# Mutating a minibinder against a ubiquinone-binding protein

The target is a ubiquinone-binding protein from Alphaproteobacteria.

Target sequence: MPQFKDNQLLPFTPQQLYAMVLDIEKYPDFLPWCTRSEIIERLDGENKLYASVSAGYALYSETYLSKVLFQDAKKIEATYIEGPFKNLHTLWRFNENPKGCEILFSVDFEFEAGLLNSVAKYMFTQVTEKMVEAFVERAHVLYGNHSAS

Starting minibinder: QNKKMSDKKAKKIAKAQVKTLRKEGANEEADIIEKFVKSAKSEKSQDQLRAIVILYFMFIDEDEAEKLQ

Computed backbone of the complex, before any changes:
Amino acid sequence: MPQFKDNQLLPFTPQQLYAMVLDIEKYPDFLPWCTRSEIIERLDGENKLYASVSAGYALYSETYLSKVLFQDAKKIEATYIEGPFKNLHTLWRFNENPKGCEILFSVDFEFEAGLLNSVAKYMFTQVTEKMVEAFVERAHVLYGNHSAS
Amino acid sequence: QNKKMSDKKAKKIAKAQVKTLRKEGANEEADIIEKFVKSAKSEKSQDQLRAIVILYFMFIDEDEAEKLQ
Repeated sequence: MPQFKDNQLLPFTPQQLYAMVLDIEKYPDFLPWCTRSEIIERLDGENKLYASVSAGYALYSETYLSKVLFQDAKKIEATYIEGPFKNLHTLWRFNENPKGCEILFSVDFEFEAGLLNSVAKYMFTQVTEKMVEAFVERAHVLYGNHSAS
Repeated sequence: QNKKMSDKKAKKIAKAQVKTLRKEGANEEADIIEKFVKSAKSEKSQDQLRAIVILYFMFIDEDEAEKLQ
């Protein structure tokens, strides 16, 4: 069951927003906490890739590995494989709307030390909101003002 | 080059995290971190301390994060 959810309506197509989110190696350009992001392996025939993401600040980071499953213009799902958490799962959905696209983001996580999960739950609410805001801002940078003539 | 955070640095940042949580009224969460910092001795628990501290970096802005370096 997802523990954190956020949704937003954006004036861009599902294809545009899907492409932005799947462009994982660009994450350091607009996510302040993301120090490095690298696609380790692509399995095009299975709509799957493996990514290594480093989260932190400046010279200090923790690296985690994820399996990413994607469904063109509809869904991107990342499942944690290795890193400092017990479990971490994220889901993006892209729902077409007459005014553009509704994006839905959810994250589900777990720490080995169970007491830390209440702290993480508190903090992930804020982190989730900031992360979605960063992607919204990125979308406007990439696609905003492109309908101008 | 990125490197793993030392246990000492992680504990310093966790103390700042406690102060932030208390300032926001999240006292139960602050108590949990404070107790975890004191009891975390194993390599596994030190890894989890570093993970929760990294989450704090996602929580604060770049200016606040720079002050912790």

All structures and binding effects here are computed estimates that only experiments could confirm.

## 1. N2S

N2S leaves predicted binding essentially unchanged. In the binder's N-terminal loop, asparagine only grazes the target, whereas serine hydrogen-bonds to target S54 and T63. Such exposed bonds may merely replace bonds to water. The starting design remains the current lead.

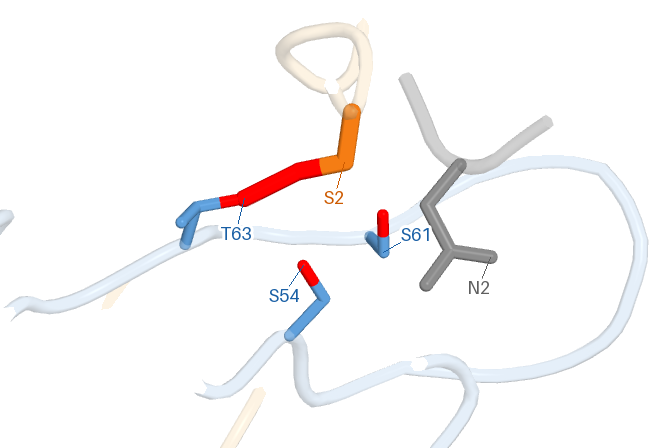
N2S beside target S54, S61 and T63, with the old binder overlaid on the new pose, the old side chain gray, the new one orange and target residues blue. Each close-up shows one of several predicted models, with close polar atoms joined by dashes; the text goes by what most predictions agree on, which may be fewer bonds.

## 2. Q69L

With Q69L, the modelled interface improves. The binder's C-terminal glutamine rests against target A58, while leucine lies against target Y57 and Y60. A nonpolar side chain probably suits these aromatic rings better than an amide does. This variant becomes the current lead.

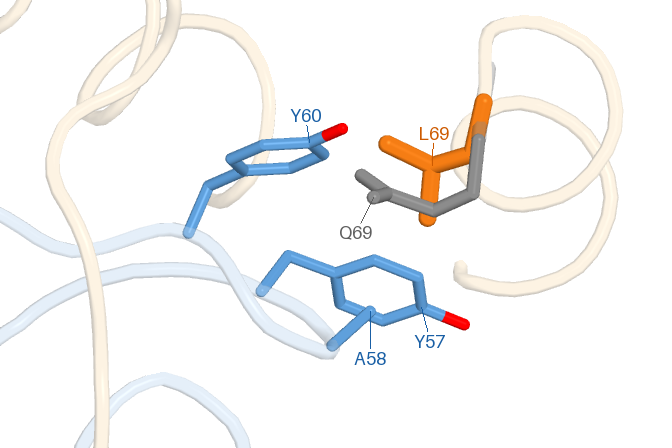
Q69L with target Y57, A58 and Y60.

## 3. E29S

E29S is predicted to bind far worse. The glutamate in binder helix 2 lies along target V119 and Y122, but serine reaches only V119. The lost reach is a likely cause, since even a charged side chain can offer its carbon stem to a ring. The lead keeps E29.

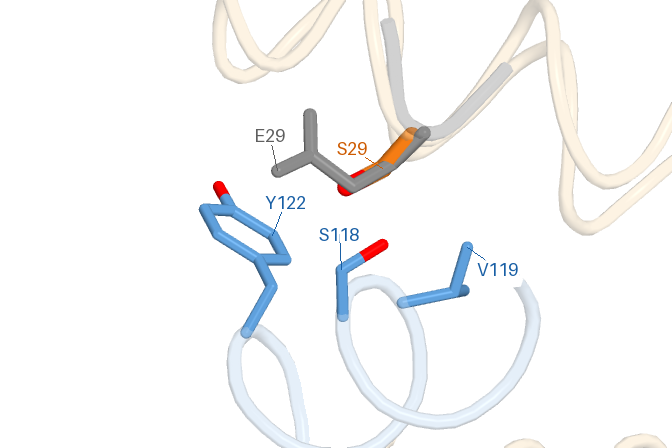
E29S near target S118, V119 and Y122.

## 4. N2Q/A51M/L55K

The predicted effect of N2Q/A51M/L55K is negative. Loop residue Q2 hydrogen-bonds to target S54, S61 and T63. In binder helix 3, M51 exchanges alanine's contacts with target P84, F85 and F111 for A113. K55 leaves the nonpolar target residues A120, M123 and V127, instead touching F111 and forming a salt bridge with target E62. Lost hydrophobic packing may contribute, but no single mutation can be blamed, and none is kept.

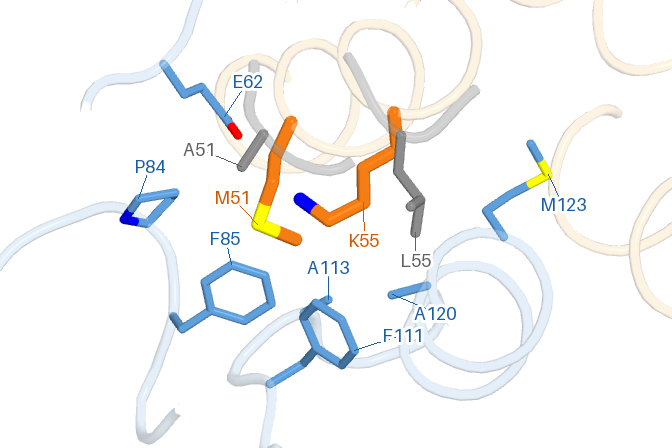
L55K and A51M among target E62, P84, F85, F111, A113, A120 and M123.

## 5. I52V

I52V is predicted to diminish binding. Isoleucine in binder helix 3 touches target F111, V119, A120 and M123. Valine, one carbon smaller, keeps only F111 of these and adds L116. It may fill this hydrophobic patch less well in the current lead, which retains I52.

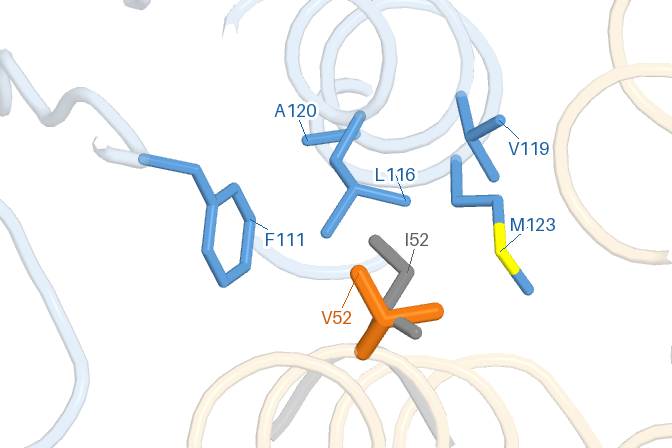
I52V with target F111, L116, V119, A120 and M123.

## 6. K3P/I32L/I60V

The modelled interface deteriorates sharply with K3P/I32L/I60V. Binder loop residue K3 makes backbone hydrogen bonds with target L59 and S61, which vanish with proline, a residue lacking a backbone NH. In helix 2, L32 keeps target L115 and V119 but loses L116, while loop residue V60 gives up a faint contact with target K130. The broken backbone pairing is a plausible cause, though it is not tested alone. The variant is discarded.

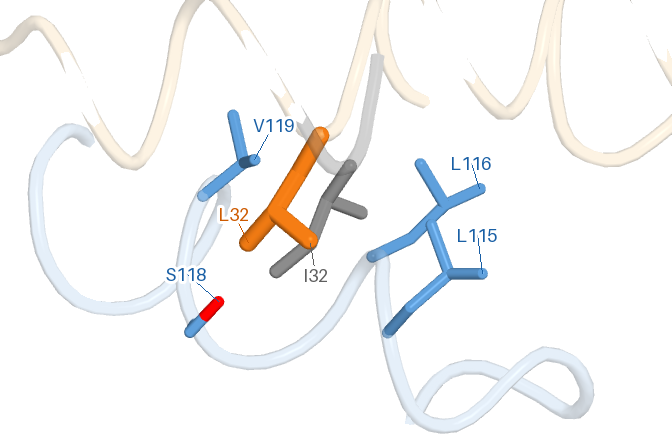
I32L beside target L115, L116, S118 and V119.

## 7. F36W

F36W is predicted to bind worse. Both rings, in binder helix 2, meet target A113 and L116, so the added bulk finds no new partner. Elsewhere, binder Q48 loses target F111 and binder I52 loses target M123, while other contacts form. Tryptophan may unsettle its neighbours, but the contacts give no clear explanation. F36 stays.

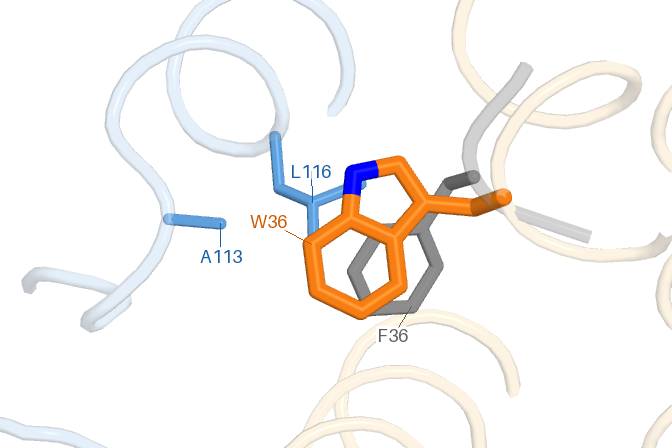
F36W against target A113 and L116.

## 8. M5E/E62K/L69A

Together, M5E/E62K/L69A have a negative predicted effect. Binder loop residue 5 loses its hold on target Y60. In helix 4, binder residue 62 trades packing and a backbone hydrogen bond with target Y57 for contact with target P32. A69 only brushes target A58, where leucine covered both tyrosines. Uncovering those rings probably costs binding in the model, although the mutations' shares are unknown. The lead is unchanged.

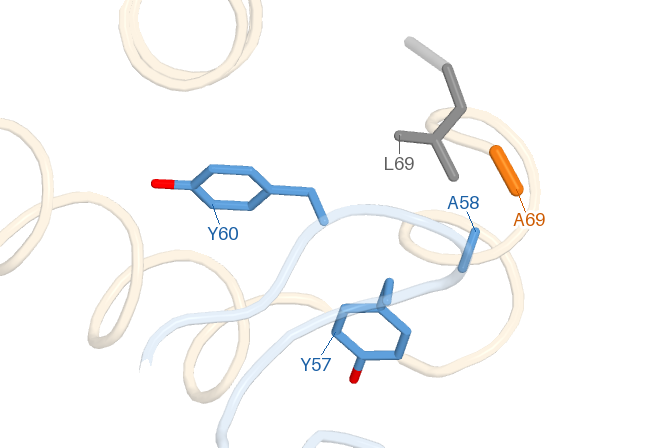
L69A near target Y57, A58 and Y60.

## 9. K4R/I33L/F59Y

K4R/I33L/F59Y is predicted to boost binding. In the binder's N-terminal loop, R4 turns a marginal contact into a salt bridge with target E62. L33 in helix 2 sits more loosely against target V119 than isoleucine did. In helix 3, Y59 keeps target M123 and Q126, exchanges Y122 for V127, and shifts its backbone hydrogen bond from K130 to Q126. The charge pair or the repositioned ring could be helping, but neither is isolated. All three mutations enter the current lead.

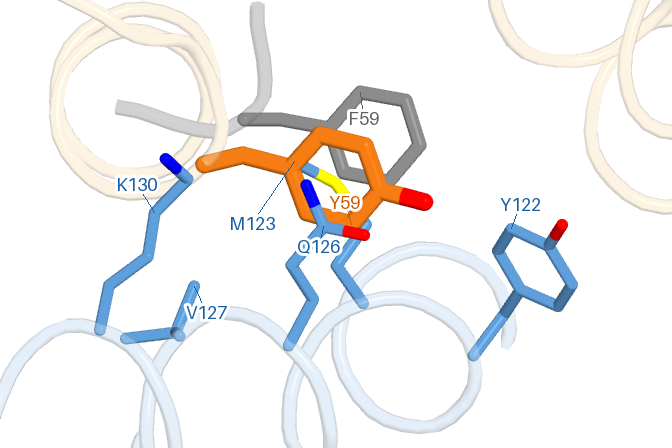
F59Y with target Y122, M123, Q126, V127 and K130.

## 10. L55R

Predicted binding holds about level with L55R. Leucine in binder helix 3 nestles among target F109, F111, A120, M123, F124 and V127. Arginine keeps only F111 and pairs with target E62, while binder R4 loses its own bridge to that glutamate. New contacts may offset the lost packing. The lysine tried earlier makes similar contacts, so that variant's decline cannot simply be assigned to a charge here. L55 is retained.

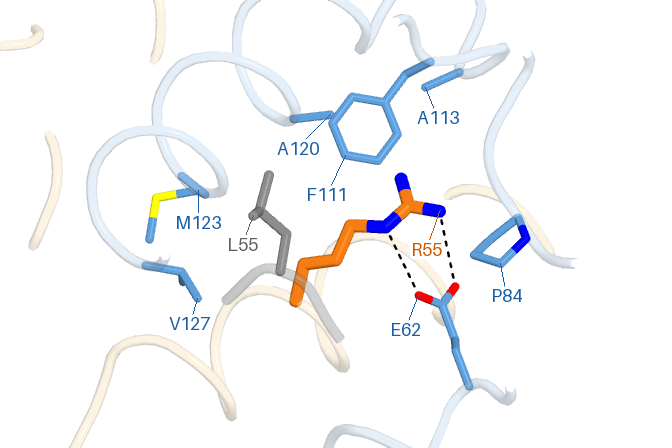
L55R amid target E62, P84, F111, A113, A120, M123 and V127.

## 11. L21Y/R50K/F57K

With L21Y/R50K/F57K, the modelled interface deteriorates. In binder helix 1, Y21 keeps target Y122, adds V119 and M123, and hydrogen-bonds to the V119 backbone. In helix 3, K50 touches target E62 as arginine did, while K57 keeps target Y57 but loses G56. Binder L55 also parts from target A120 and M123, so the gains around Y21 may come at its expense. None of these mutations carries forward.

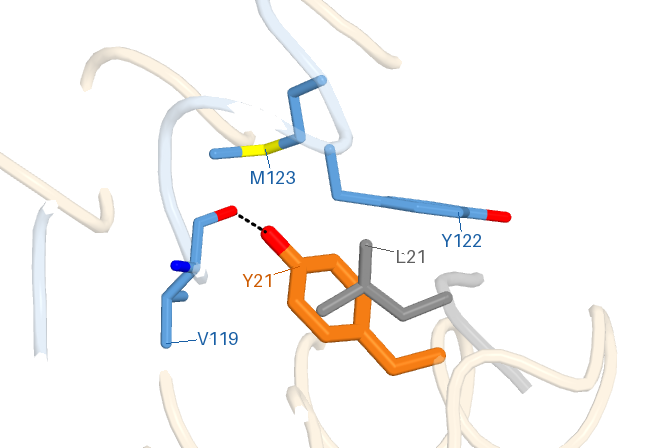
L21Y beside target V119, Y122 and M123.

## 12. F57N

F57N is predicted to diminish binding. Phenylalanine in binder helix 3 covers target G56 and Y57, whereas asparagine touches only Y57 and adds a backbone hydrogen bond to it. This and the variant carrying F57K both suggest that a broad, nonpolar ring suits the target loop better than a polar side chain. The lead keeps F57.

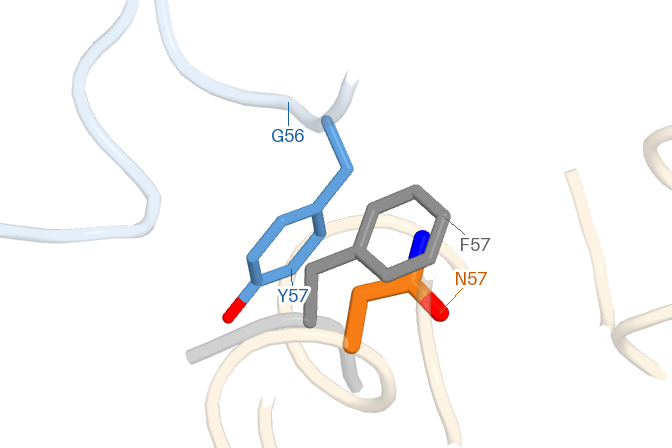
F57N with target G56 and Y57.

## 13. I60P/E62D/E66Y

The I60P/E62D/E66Y variant is predicted to bind worse. Binder loop residue P60 settles against target Q126 and K130, which isoleucine scarcely reached. In helix 4, the shorter D62 loses target Y57, while Y66 touches it as glutamate did. Binder Q48 also loses its hydrogen bonds to the backbone of target P84, E112 and A113. Either loss could matter, and the set is dropped.

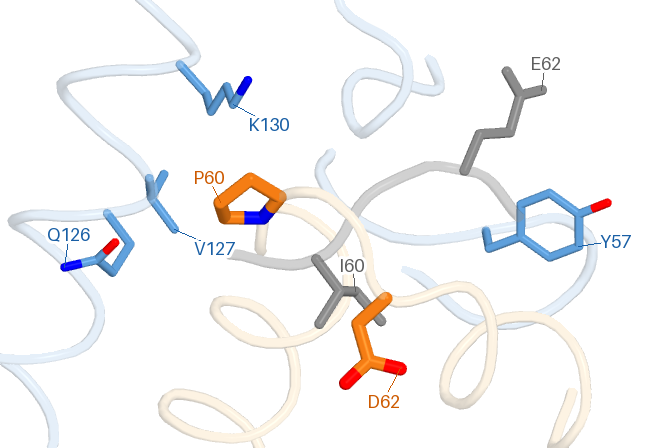
I60P and E62D near target Y57, Q126, V127 and K130.

## 14. K3H

The predicted effect of K3H is neutral. In the binder's N-terminal loop, histidine preserves packing and backbone pairing with target L59, loses the bond to S61 and adds contact with Y60. Unlike proline, it has a backbone NH, which may explain why it is tolerated. K3 remains in the lead.

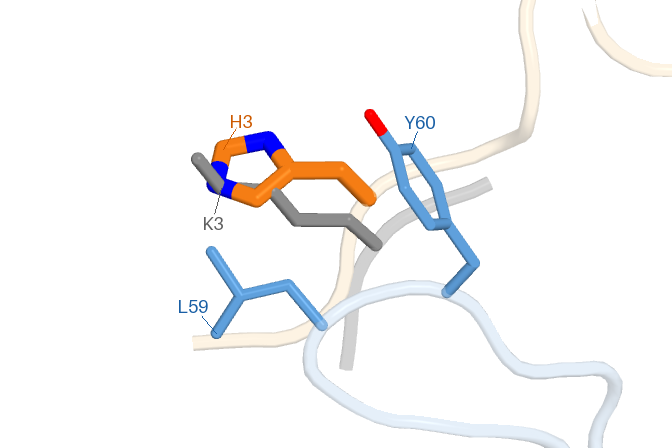
K3H alongside target L59 and Y60.

## 15. A51R

A51R is predicted to bind better. Alanine in binder helix 3 touches target P84, F85 and F111. Arginine loses F85 but keeps the others, hydrogen-bonds to the P84 backbone and forms a salt bridge with target E112. It seems to supply both a nonpolar stem and a well-placed charge, which the methionine tried earlier could not. The gain comes even though binder R4 loses its bridge to target E62. This variant becomes the current lead.

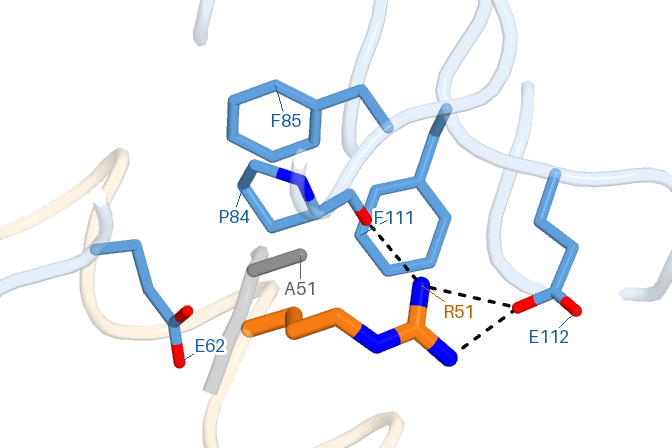
A51R among target E62, P84, F85, F111 and E112.

## 16. I52V

On this lead, I52V makes little difference to predicted binding. Valine in binder helix 3 retains target F111 and L116 but releases V119 and A120. Its earlier penalty may have depended on context: isoleucine then also touched target M123, and the neighbouring R51 was absent. I52 stays.

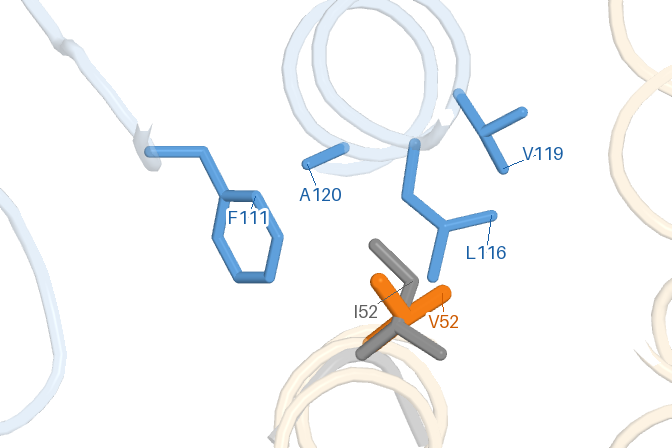
I52V with target F111, L116, V119 and A120.

## 17. E24N

The modelled interface neither improves nor deteriorates appreciably with E24N. Glutamate in binder helix 1 hydrogen-bonds to target Y122, while the shorter asparagine only skims Y122 and Q126. That bond apparently contributes little, and the lead is unchanged.

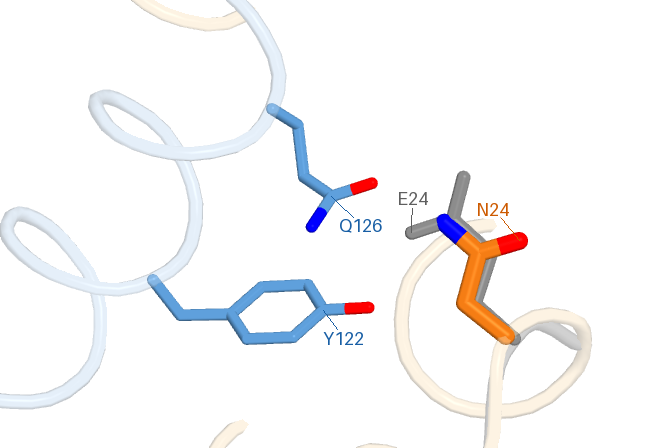
E24N near target Y122 and Q126.

## 18. A65V

A65V is predicted to bind about as well as the current lead. Both side chains, in binder helix 4, rest against target Y57. Valine's extra methyl groups reach no new partner, which may explain the lack of gain. A65 is kept.

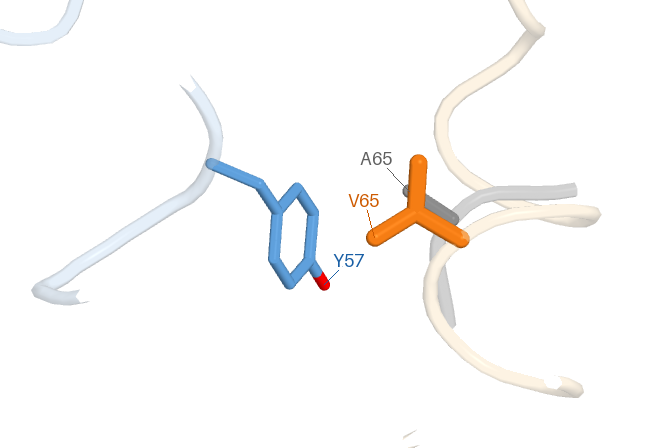
A65V against target Y57.

## The final design

The best design comes from variant 15 and carries K4R/I33L/A51R/F59Y/Q69L. It is predicted to bind far better than the starting design, with a confidently modelled interface.

Final sequence: QNKRMSDKKAKKIAKAQVKTLRKEGANEEADILEKFVKSAKSEKSQDQLRRIVILYFMYIDEDEAEKLL

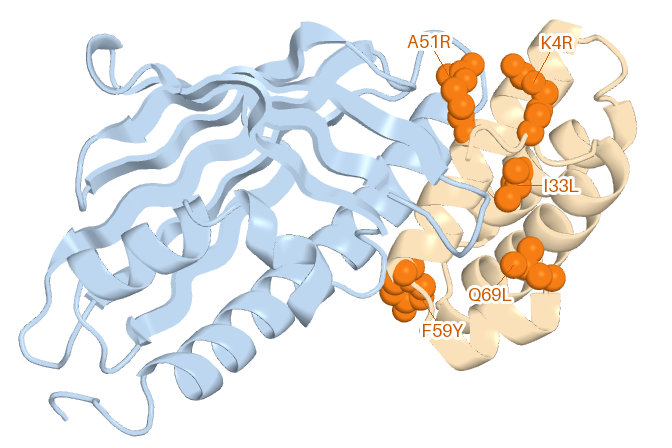
The whole final complex, with the target pale blue, the binder pale orange and side chains that differ from the start shown as orange spheres.

## What this target wants from a binder

The predictions favor a hydrophobic face on binder helix 3. I52 and L55 cover target F111 and the helical surface from L116 to M123, while I54, M58 and Y59 extend the contact toward target A55, W33 and Q126. Valine at 52 and arginine at 55 can be tolerated, but bring no gain. At binder position 51, the favored residue is arginine, which reaches target E112 and the P84 backbone.

The target's tyrosines appear to need cover. The models favor an aromatic ring at binder position 57 for target Y57, leucine at 69 for target Y57 and Y60, and a side chain as long as glutamate at 29 for target Y122. Binder M5 and E62 also touch target Y60 and Y57, respectively, though neither is tested alone.

The predictions argue against serine at binder position 29, tryptophan in place of phenylalanine at 36, asparagine at 57 and, less certainly, proline at 3. Gaining or losing peripheral hydrogen bonds, as at binder positions 2 and 24, has little predicted effect.